Researcher: A target tryptophan lies against both helices of this 65-residue minibinder. The target is an endonuclease/exonuclease/phosphatase domain-containing protein from Acereae, possibly just one domain.

Target: MKTLVWNVRGFGNTRAFQVLLRLKQKHNPDLLFLVETKTDHVHMENVRVKLGFVSTLVVDSIERNGGLCLFWSSQVDINLFSFSQYHIDIQVSSHRDLLWRFTRFLWSSGGGSTASWIDIVTST

Starting binder: SSQEVYNEAYSLIYEIPETEELLKGASGKDKKKYKKRIKQLEKRLAELSELLKIMNPEFEVISIN

Here is the predicted structure of the unmutated complex.
């Protein structure tokens, strides 16, 4: 199971898609998670099609702030438990009968001066 | 077990915001108590997150930038 995470910092730059395409080709991930997309589900659906992913989950940005996007391949199935601007909580299944619970959330420690993503994962 | 470690970490994801709400309503020495508790919980969550990565190496996460 391979998950690629990228802070894209907006799709306002025409080079962002070309970088994303090269990253997908280089890593061939099962899951692709984008943060700070600064756009909406309509735009990200077009990106999904161009990249050749079978599915997406999008959290729209608010006033061009934030925005999350999860893409996944046909090699896995996703069951969504919850999501927000700050987290995604999913179950991931593969055809090897491996079942994963994966939670990814944005954490701001010490009153919000620094933020980082924290991941927790288990096989089931 | 990995599931037990995950369950503890998952509970901390919710306990920390709950403790932050208690901090907002607190006065005096209770504020100091809740700030200390939040730091302890955050440290524990980070430790459990790292342990889960070690226990589940077949779930690879690659971060760019």
């Amino acid at each position: 199971m391979k998950t690629l995470v990228w802070n894209v910092r907006g799709f306002g730059n025409t080079r962002a898609f070309q970088v994303l395409l090269r990253l997908k080709q280089k890593h061939n991930p099962d899951l692709l998670f984008l943060v700070e997309t600064k756009t909406d589900h309509v735009h990200m659906e077009n990106v999904r099609v161009k990249l050749g992913f079978v599915s997406t989950l999008v959290v729209d940005s608010i006033e061009r702030n934030g925005g999350l996007c999860l893409f996944w391949s046909s090699q896995v199935d996703i069951n969504l438990f919850s999501f927000s601007q700050y987290h995604i909580d999913i179950q991931v299944s593969s055809h090897r009968d491996l079942l994963w619970r994966f939670t990814r959330f944005l954490w701001s420690s010490g009153g919000g001066s620094t933020a980082s993503w924290i991941d927790i994962v288990t096989s089931t | 077990s990995s599931q037990e470690v995950y369950n503890e970490a998952y509970s901390l994801i919710y306990e920390i915001p709950e403790t932050e709400e208690l901090l907002k309503g607190a006065s005096g020495k209770d504020k100091k108590k809740y700030k200390k508790r939040i730091k302890q919980l955050e440290k524990r969550l980070a430790e459990l997150s790292e342990l889960l990565k070690i226990m589940n190496p077949e779930f690879e996460v690659i971060s760019i930038n």

Modeller: That is Trp107. The binder's tail also pairs with the target's first strand. All structures and binding effects here are computed, not measured. Mutated residues are the binder's, and their partners are the target's.

Researcher: Phe59, in the binder's strand, rests on Met1, Trp100, Phe102 and Val121. Would one anticipate weaker binding from F59W?

Modeller: No, comparable binding is anticipated, so the starting design remains the current lead. Tryptophan also reaches Leu31 and Val92, but phenylalanine probably fills this hydrophobic pocket well enough.

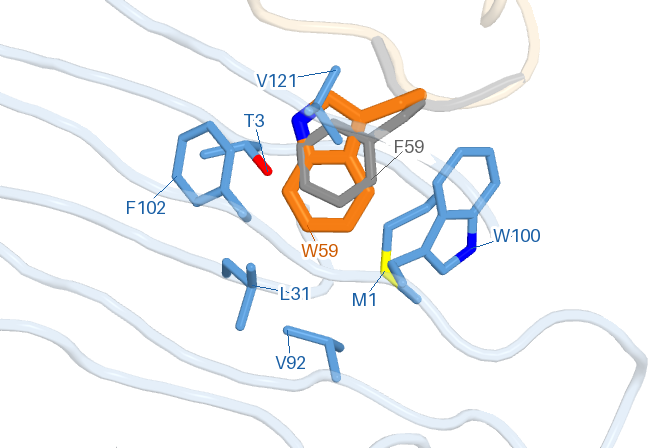
F59W near Met1, Trp100 and Phe102, with the old side chain gray, the new one orange and target residues blue. These views use one predicted model apiece and draw its polar contacts as dashes; the discussion ignores those that don't recur across predictions.

Researcher: Ile13, in the first helix, touches Phe105 and Ile120. Should I expect I13G to change binding?

Modeller: Yes, for the better by prediction; this becomes the current lead. Glycine only grazes Phe105, but binder Tyr10 now meets that ring and binder Tyr14 hydrogen-bonds to His87. Removing bulk may let the helix settle.

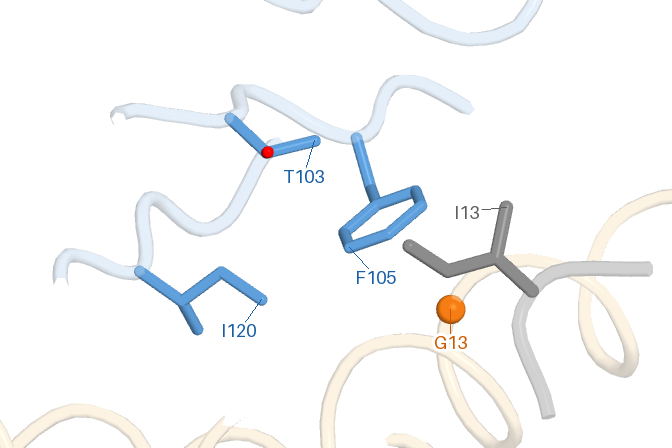
I13G near Phe105 and Ile120.

Researcher: Glu20 contacts Trp107 and Ser108, while Phe59 occupies its pocket. Is E20W with F59V predicted to bind more strongly?

Modeller: No, it appears to bind more weakly. Trp20 adds Ser109 but loses a hydrogen bond to Ser108, and Val59 loses Thr3, Val92 and Phe102. An underfilled pocket is plausible, though neither mutation is isolated.

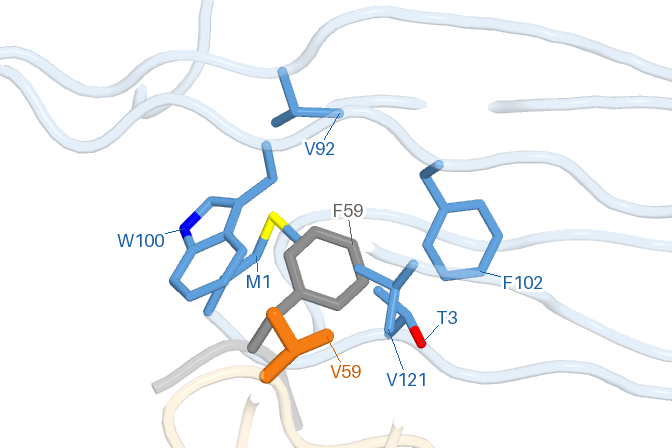
F59V near Val92, Trp100 and Phe102.

Researcher: Pro17, in the first helix, leans on Tyr86. Should P17M go into affinity maturation?

Modeller: Optional; predicted binding seems unaffected, and the current lead stays. Methionine adds His87 and Phe105, but binder Tyr14 loses His87, perhaps cancelling the gain.

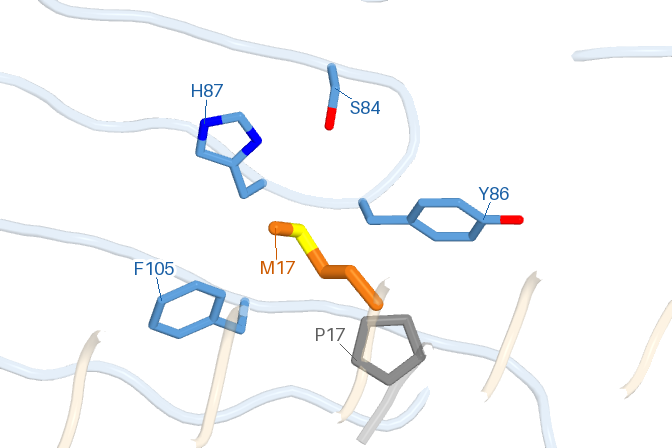
P17M near Tyr86, His87 and Phe105.

Researcher: Glu58, in the loop before the strand, pairs its backbone with Met1. Claim: E58G is a better binder. Agree?

Modeller: Disagree; it is predicted to be about equal and is not kept. Glycine preserves the pairing, which needs no side chain.

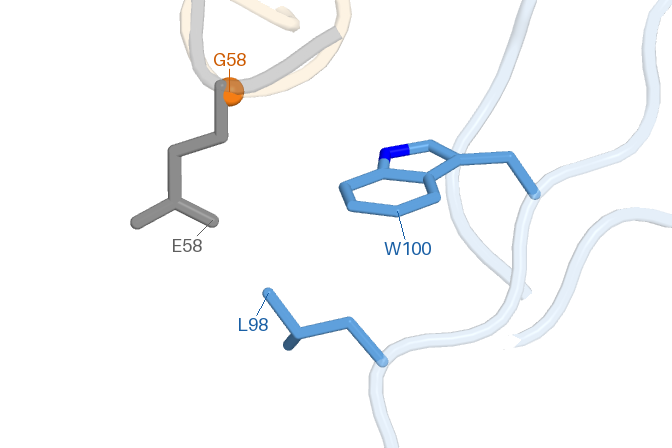
E58G near Leu98 and Trp100.

Researcher: Leu52, in the second helix, sits against Ile120. Tell me whether L52I leaves binding better or worse.

Modeller: Far worse, by prediction. Isoleucine adds Val121, but binder Ser2 and Tyr6 lose hydrogen bonds to Thr122 and Thr103. Branching so near the backbone may shift how the helices sit.

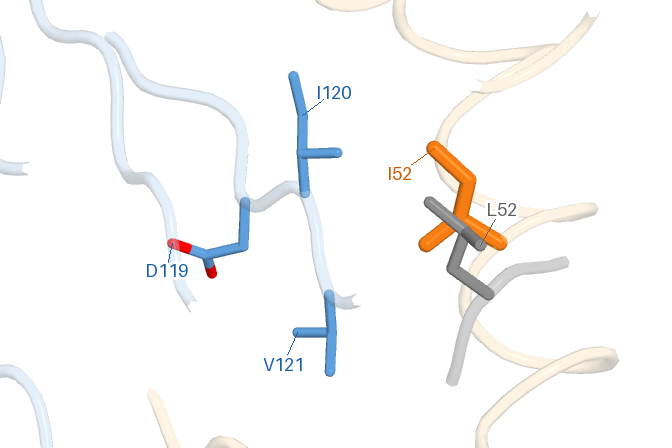
L52I near Ile120 and Val121.

Researcher: Val61, in the strand, skims Thr3, Val5, Phe102 and Asp119. Would one anticipate weaker binding from V61E?

Modeller: Yes, weaker binding is anticipated. Glutamate forms a salt bridge with Arg104 but lies close to Asp119. Repulsion and crowding could outweigh the bridge.

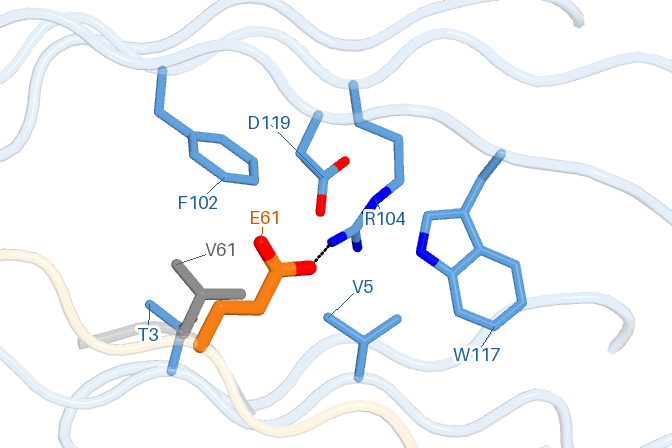
V61E near Arg104 and Asp119.

Researcher: The next candidate combines Y6E, P17M and E58G. Tyr6, in the first helix, touches Arg101, Ile120, Val121 and Thr122 and hydrogen-bonds to Thr103; Pro17 meets Tyr86, and Glu58 meets Met1. Should I expect binding to change?

Modeller: Expect improvement; all three enter the current lead. Glu6 keeps only Thr122, while binder Tyr10 trades Asp89 for hydrogen bonds to Arg101 and Thr103. Met17 adds Phe105 and Trp107, and Gly58 stays paired. Those two were neutral alone, which hints at Y6E, though they may cooperate.

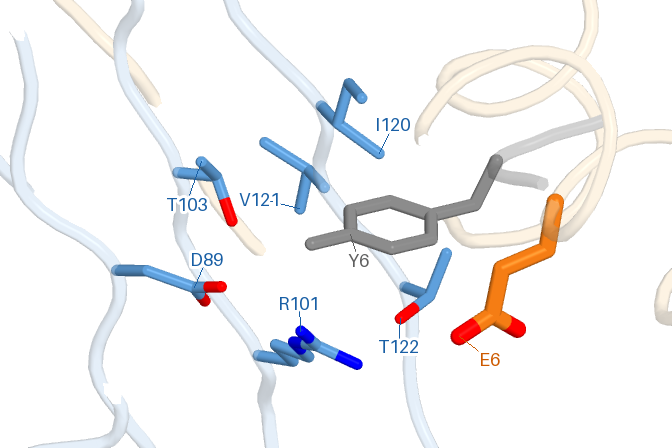
Y6E near Arg101, Thr103 and Thr122.

Researcher: Tyr14 hydrogen-bonds to Ser82 and Asp89 and touches His87 and Phe105; Lys35, in the second helix, has no lasting partner. Is Y14I with K35E predicted to bind more strongly?

Modeller: No, it appears comparable, so neither is kept. Ile14 merely brushes Phe105, and Glu35 stays free. Binder Tyr10 and Met17 pick up Phe105 and His87 respectively, possibly compensating.

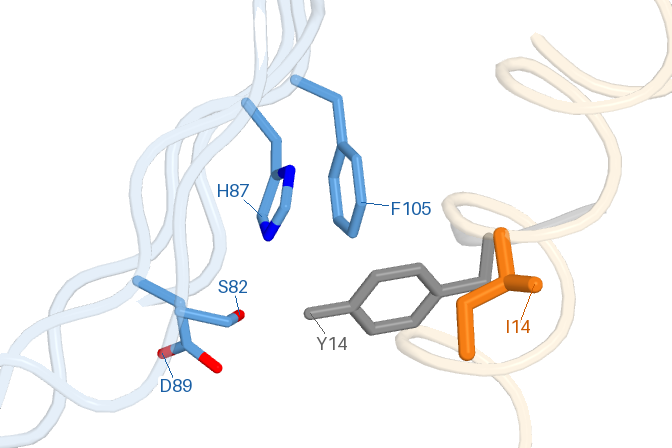
Y14I near Ser82, His87 and Asp89.

Researcher: In the first helix, Glu20 touches Trp107 and hydrogen-bonds to Ser108, and Lys24 hydrogen-bonds to Tyr86. Should E20V with K24V go into affinity maturation?

Modeller: Yes; the pair boosts predicted binding and joins the current lead. Val20 retains Trp107, Val24 has no steady partner, and binder Glu42 gains Ile118. A nonpolar neighbour may suit the tryptophan, but the credit cannot be divided.

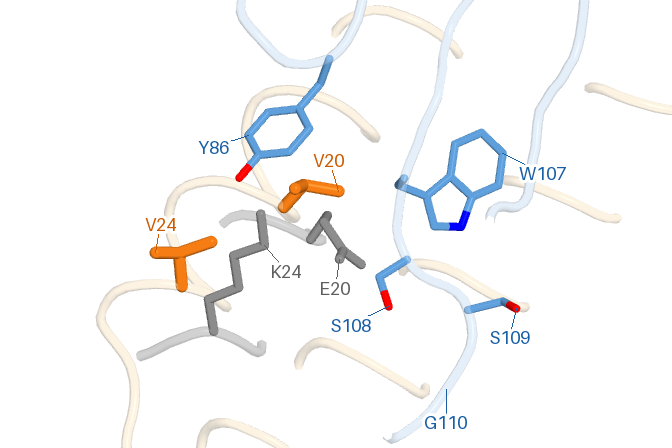
E20V and K24V near Tyr86, Trp107 and Ser108.

Researcher: Glu6 touches Thr122; Tyr10 lies on Ile120 and hydrogen-bonds to Arg101 and Thr103. Claim: E6H with Y10R binds better. Agree?

Modeller: Disagree; it is predicted to bind worse. His6 keeps Thr122. Arg10 forms a salt bridge with Asp89 but brings positive charge near Arg101, a possible cost, although histidine may contribute too.

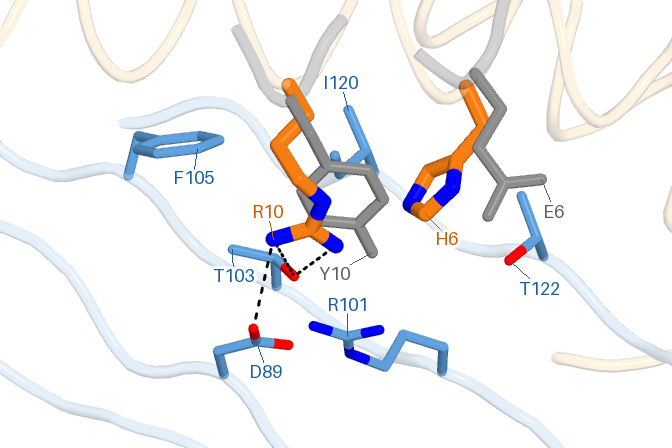
Y10R and E6H near Asp89, Arg101 and Thr122.

Researcher: Glu42, in the second helix, spans Trp107 and Ile118. Tell me whether E42N binds better or worse.

Modeller: Much worse, in the predictions. Asparagine keeps Trp107 but loses Ile118, and binder Ser63 loses Trp117. Glutamate's length may matter, though the small contact changes hardly explain so large a drop.

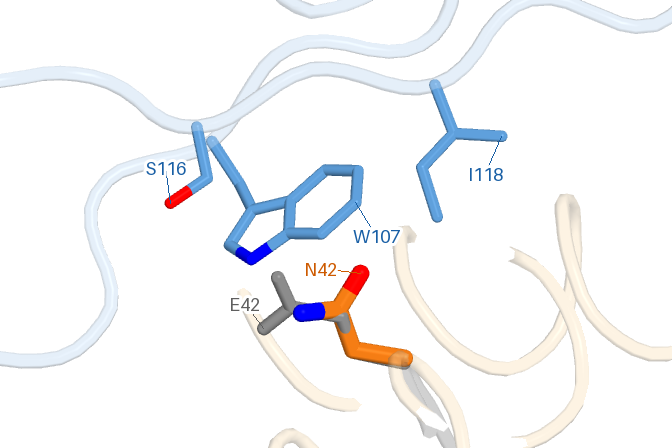
E42N near Trp107 and Ile118.

Researcher: Tyr14 engages Ser82, His87, Asp89 and Phe105. Ile62, in the strand, covers Lys2, Leu4 and His27. Would one anticipate weaker binding from Y14H with I62K?

Modeller: Yes, far weaker binding is anticipated. His14 scarcely reaches Phe105. Lys62 keeps its backbone pairing but loses Lys2 and puts charge against Leu4. Since losing Tyr14 was tolerated earlier, I suspect the lysine, without proof.

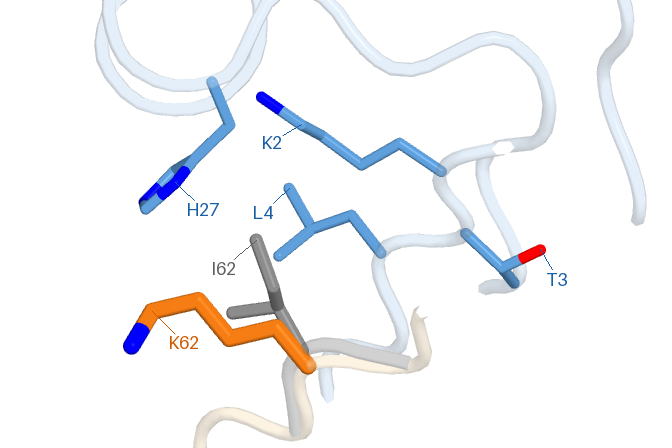
I62K near Lys2, Leu4 and His27.

Researcher: Gly13 grazes Phe105; in the second helix, Ala46 grazes Ile118 and Leu52 now touches Thr122. Should I expect G13D, A46Q and L52F together to change binding?

Modeller: Expect it to become far worse. No reliable bound arrangement emerges, so the new contacts are unknown. All three add bulk, which may obstruct the fit.

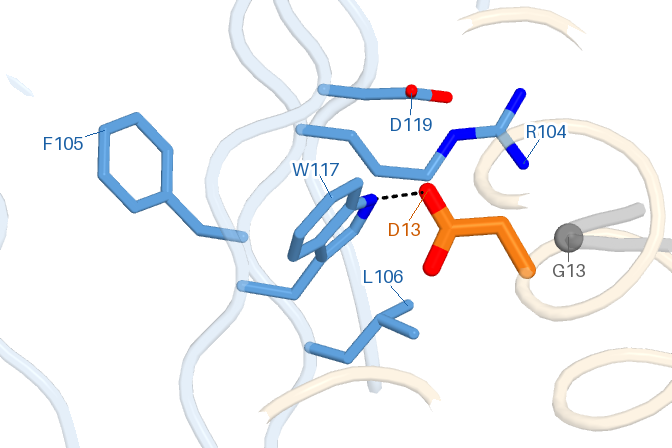
G13D near Phe105 and Asp119.

Researcher: Glu6 touches only Thr122. Is the reversion E6Y predicted to bind more strongly?

Modeller: No, it appears to bind more weakly. Tyrosine regains its old partners but displaces binder Tyr10 from Arg101 and Thr103. This isolates position 6 and suggests that Tyr10 uses that patch better.

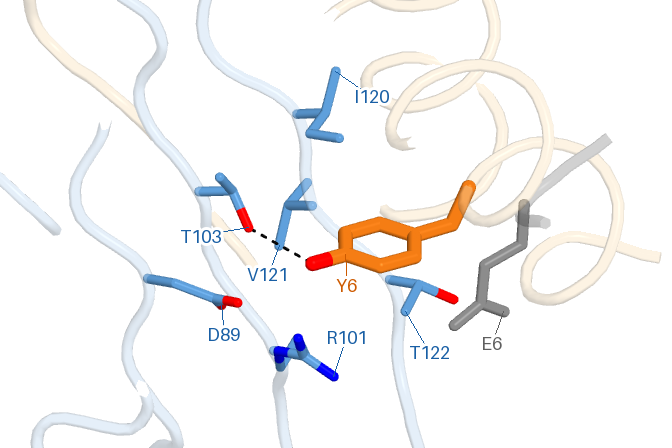
E6Y near Arg101, Thr103 and Ile120.

Researcher: Val61 lightly touches Thr3, Val5, Asp119 and their neighbours. Should V61Y go into affinity maturation?

Modeller: No; it severely undermines predicted binding. Tyrosine presses on Thr3 and Val5 and hydrogen-bonds to Asp119, but binder Gly58 and Glu60 lose their backbone bonds to Met1. The ring probably pries the strands apart.

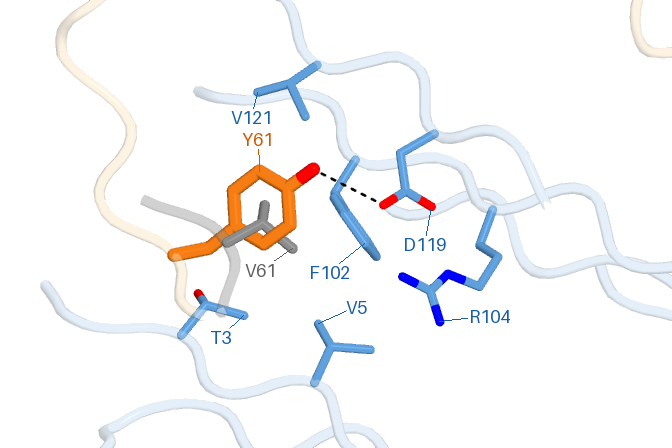
V61Y near Thr3, Val5 and Asp119.

Researcher: Ser49, in the second helix, hydrogen-bonds to Asp119's backbone, and terminal Asn65 brushes Asn7, Arg9 and Trp117. Claim: S49T with N65E binds better. Agree?

Modeller: Disagree; predicted binding is about equal, so the current lead stays. Thr49 exchanges its hydrogen bond for contact with Ile118, and Glu65 forms a salt bridge with Arg9. These may offset, or an exposed bridge may add little.

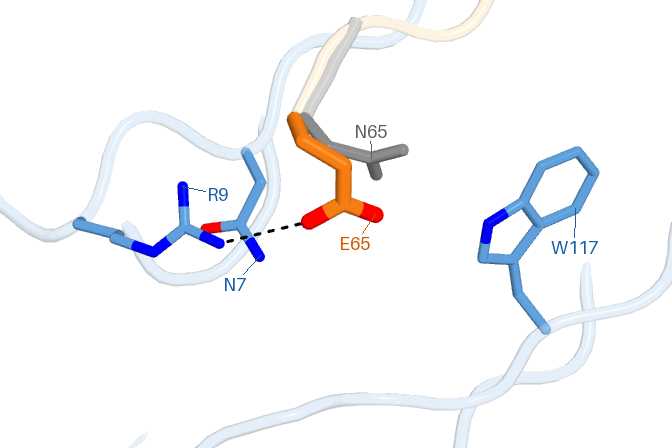
N65E near Asn7, Arg9 and Trp117.

Researcher: Glu6 touches Thr122, Tyr14 engages Ser82, His87, Asp89 and Phe105, and the strand's Ile64 covers Leu4, Trp6 and Leu23. Tell me whether E6A, Y14H and I64D together bind better or worse.

Modeller: Far worse, as modelled. Ala6 hardly reaches Thr122, His14 keeps only Phe105, and Asp64 loses Leu4, Trp6 and a backbone bond to Asn7. Charge on that hydrophobic patch is a likely cost, but His14 features in both large drops involving a charged replacement for isoleucine, so blame remains uncertain.

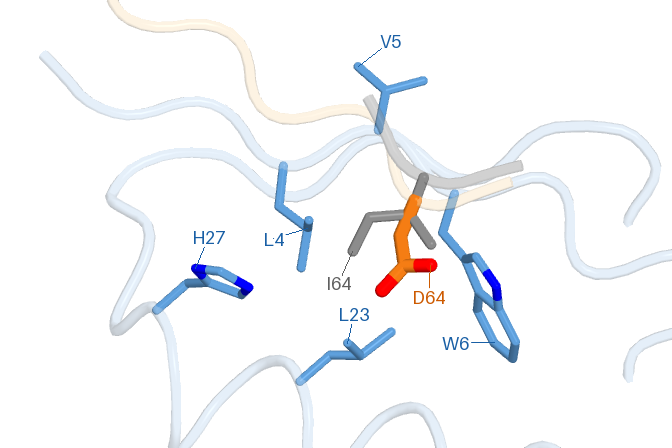
I64D near Leu4, Trp6 and Leu23.

Researcher: Which design comes out best?

Modeller: The one carrying Y6E, I13G, P17M, E20V, K24V and E58G. It is predicted to bind far better than the start, with a confidently modelled interface.

Final binder: SSQEVENEAYSLGYEIMETVELLVGASGKDKKKYKKRIKQLEKRLAELSELLKIMNPGFEVISIN

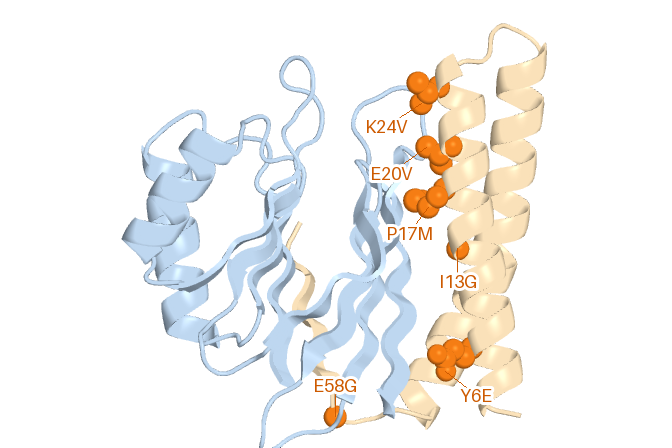
The final complex, with the target pale blue, the binder pale orange and side chains that differ from the start as orange spheres.

Researcher: What does this target want from a binder?

Modeller: The predictions favor a strand paired along target Met1 to Asn7, with an aromatic at binder position 59, a compact valine at 61, and hydrophobic isoleucines at 62 and 64. In the first helix, they favor glycine at 13 and glutamate over tyrosine at 6, leaving Tyr10 to engage target Arg101 and Thr103. The valines at 20 and 24 are supported only as a pair. In the second helix, they favor Glu42 spanning target Trp107 and Ile118, and leucine at 52.

They argue against crowding 13 or 61, shortening 42 and putting isoleucine at 52, and more tentatively against shrinking 59 or placing charge at 10, 62 or 64. Extra contacts or a new salt bridge do not ensure better predicted binding, particularly when neighbouring residues lose their hold.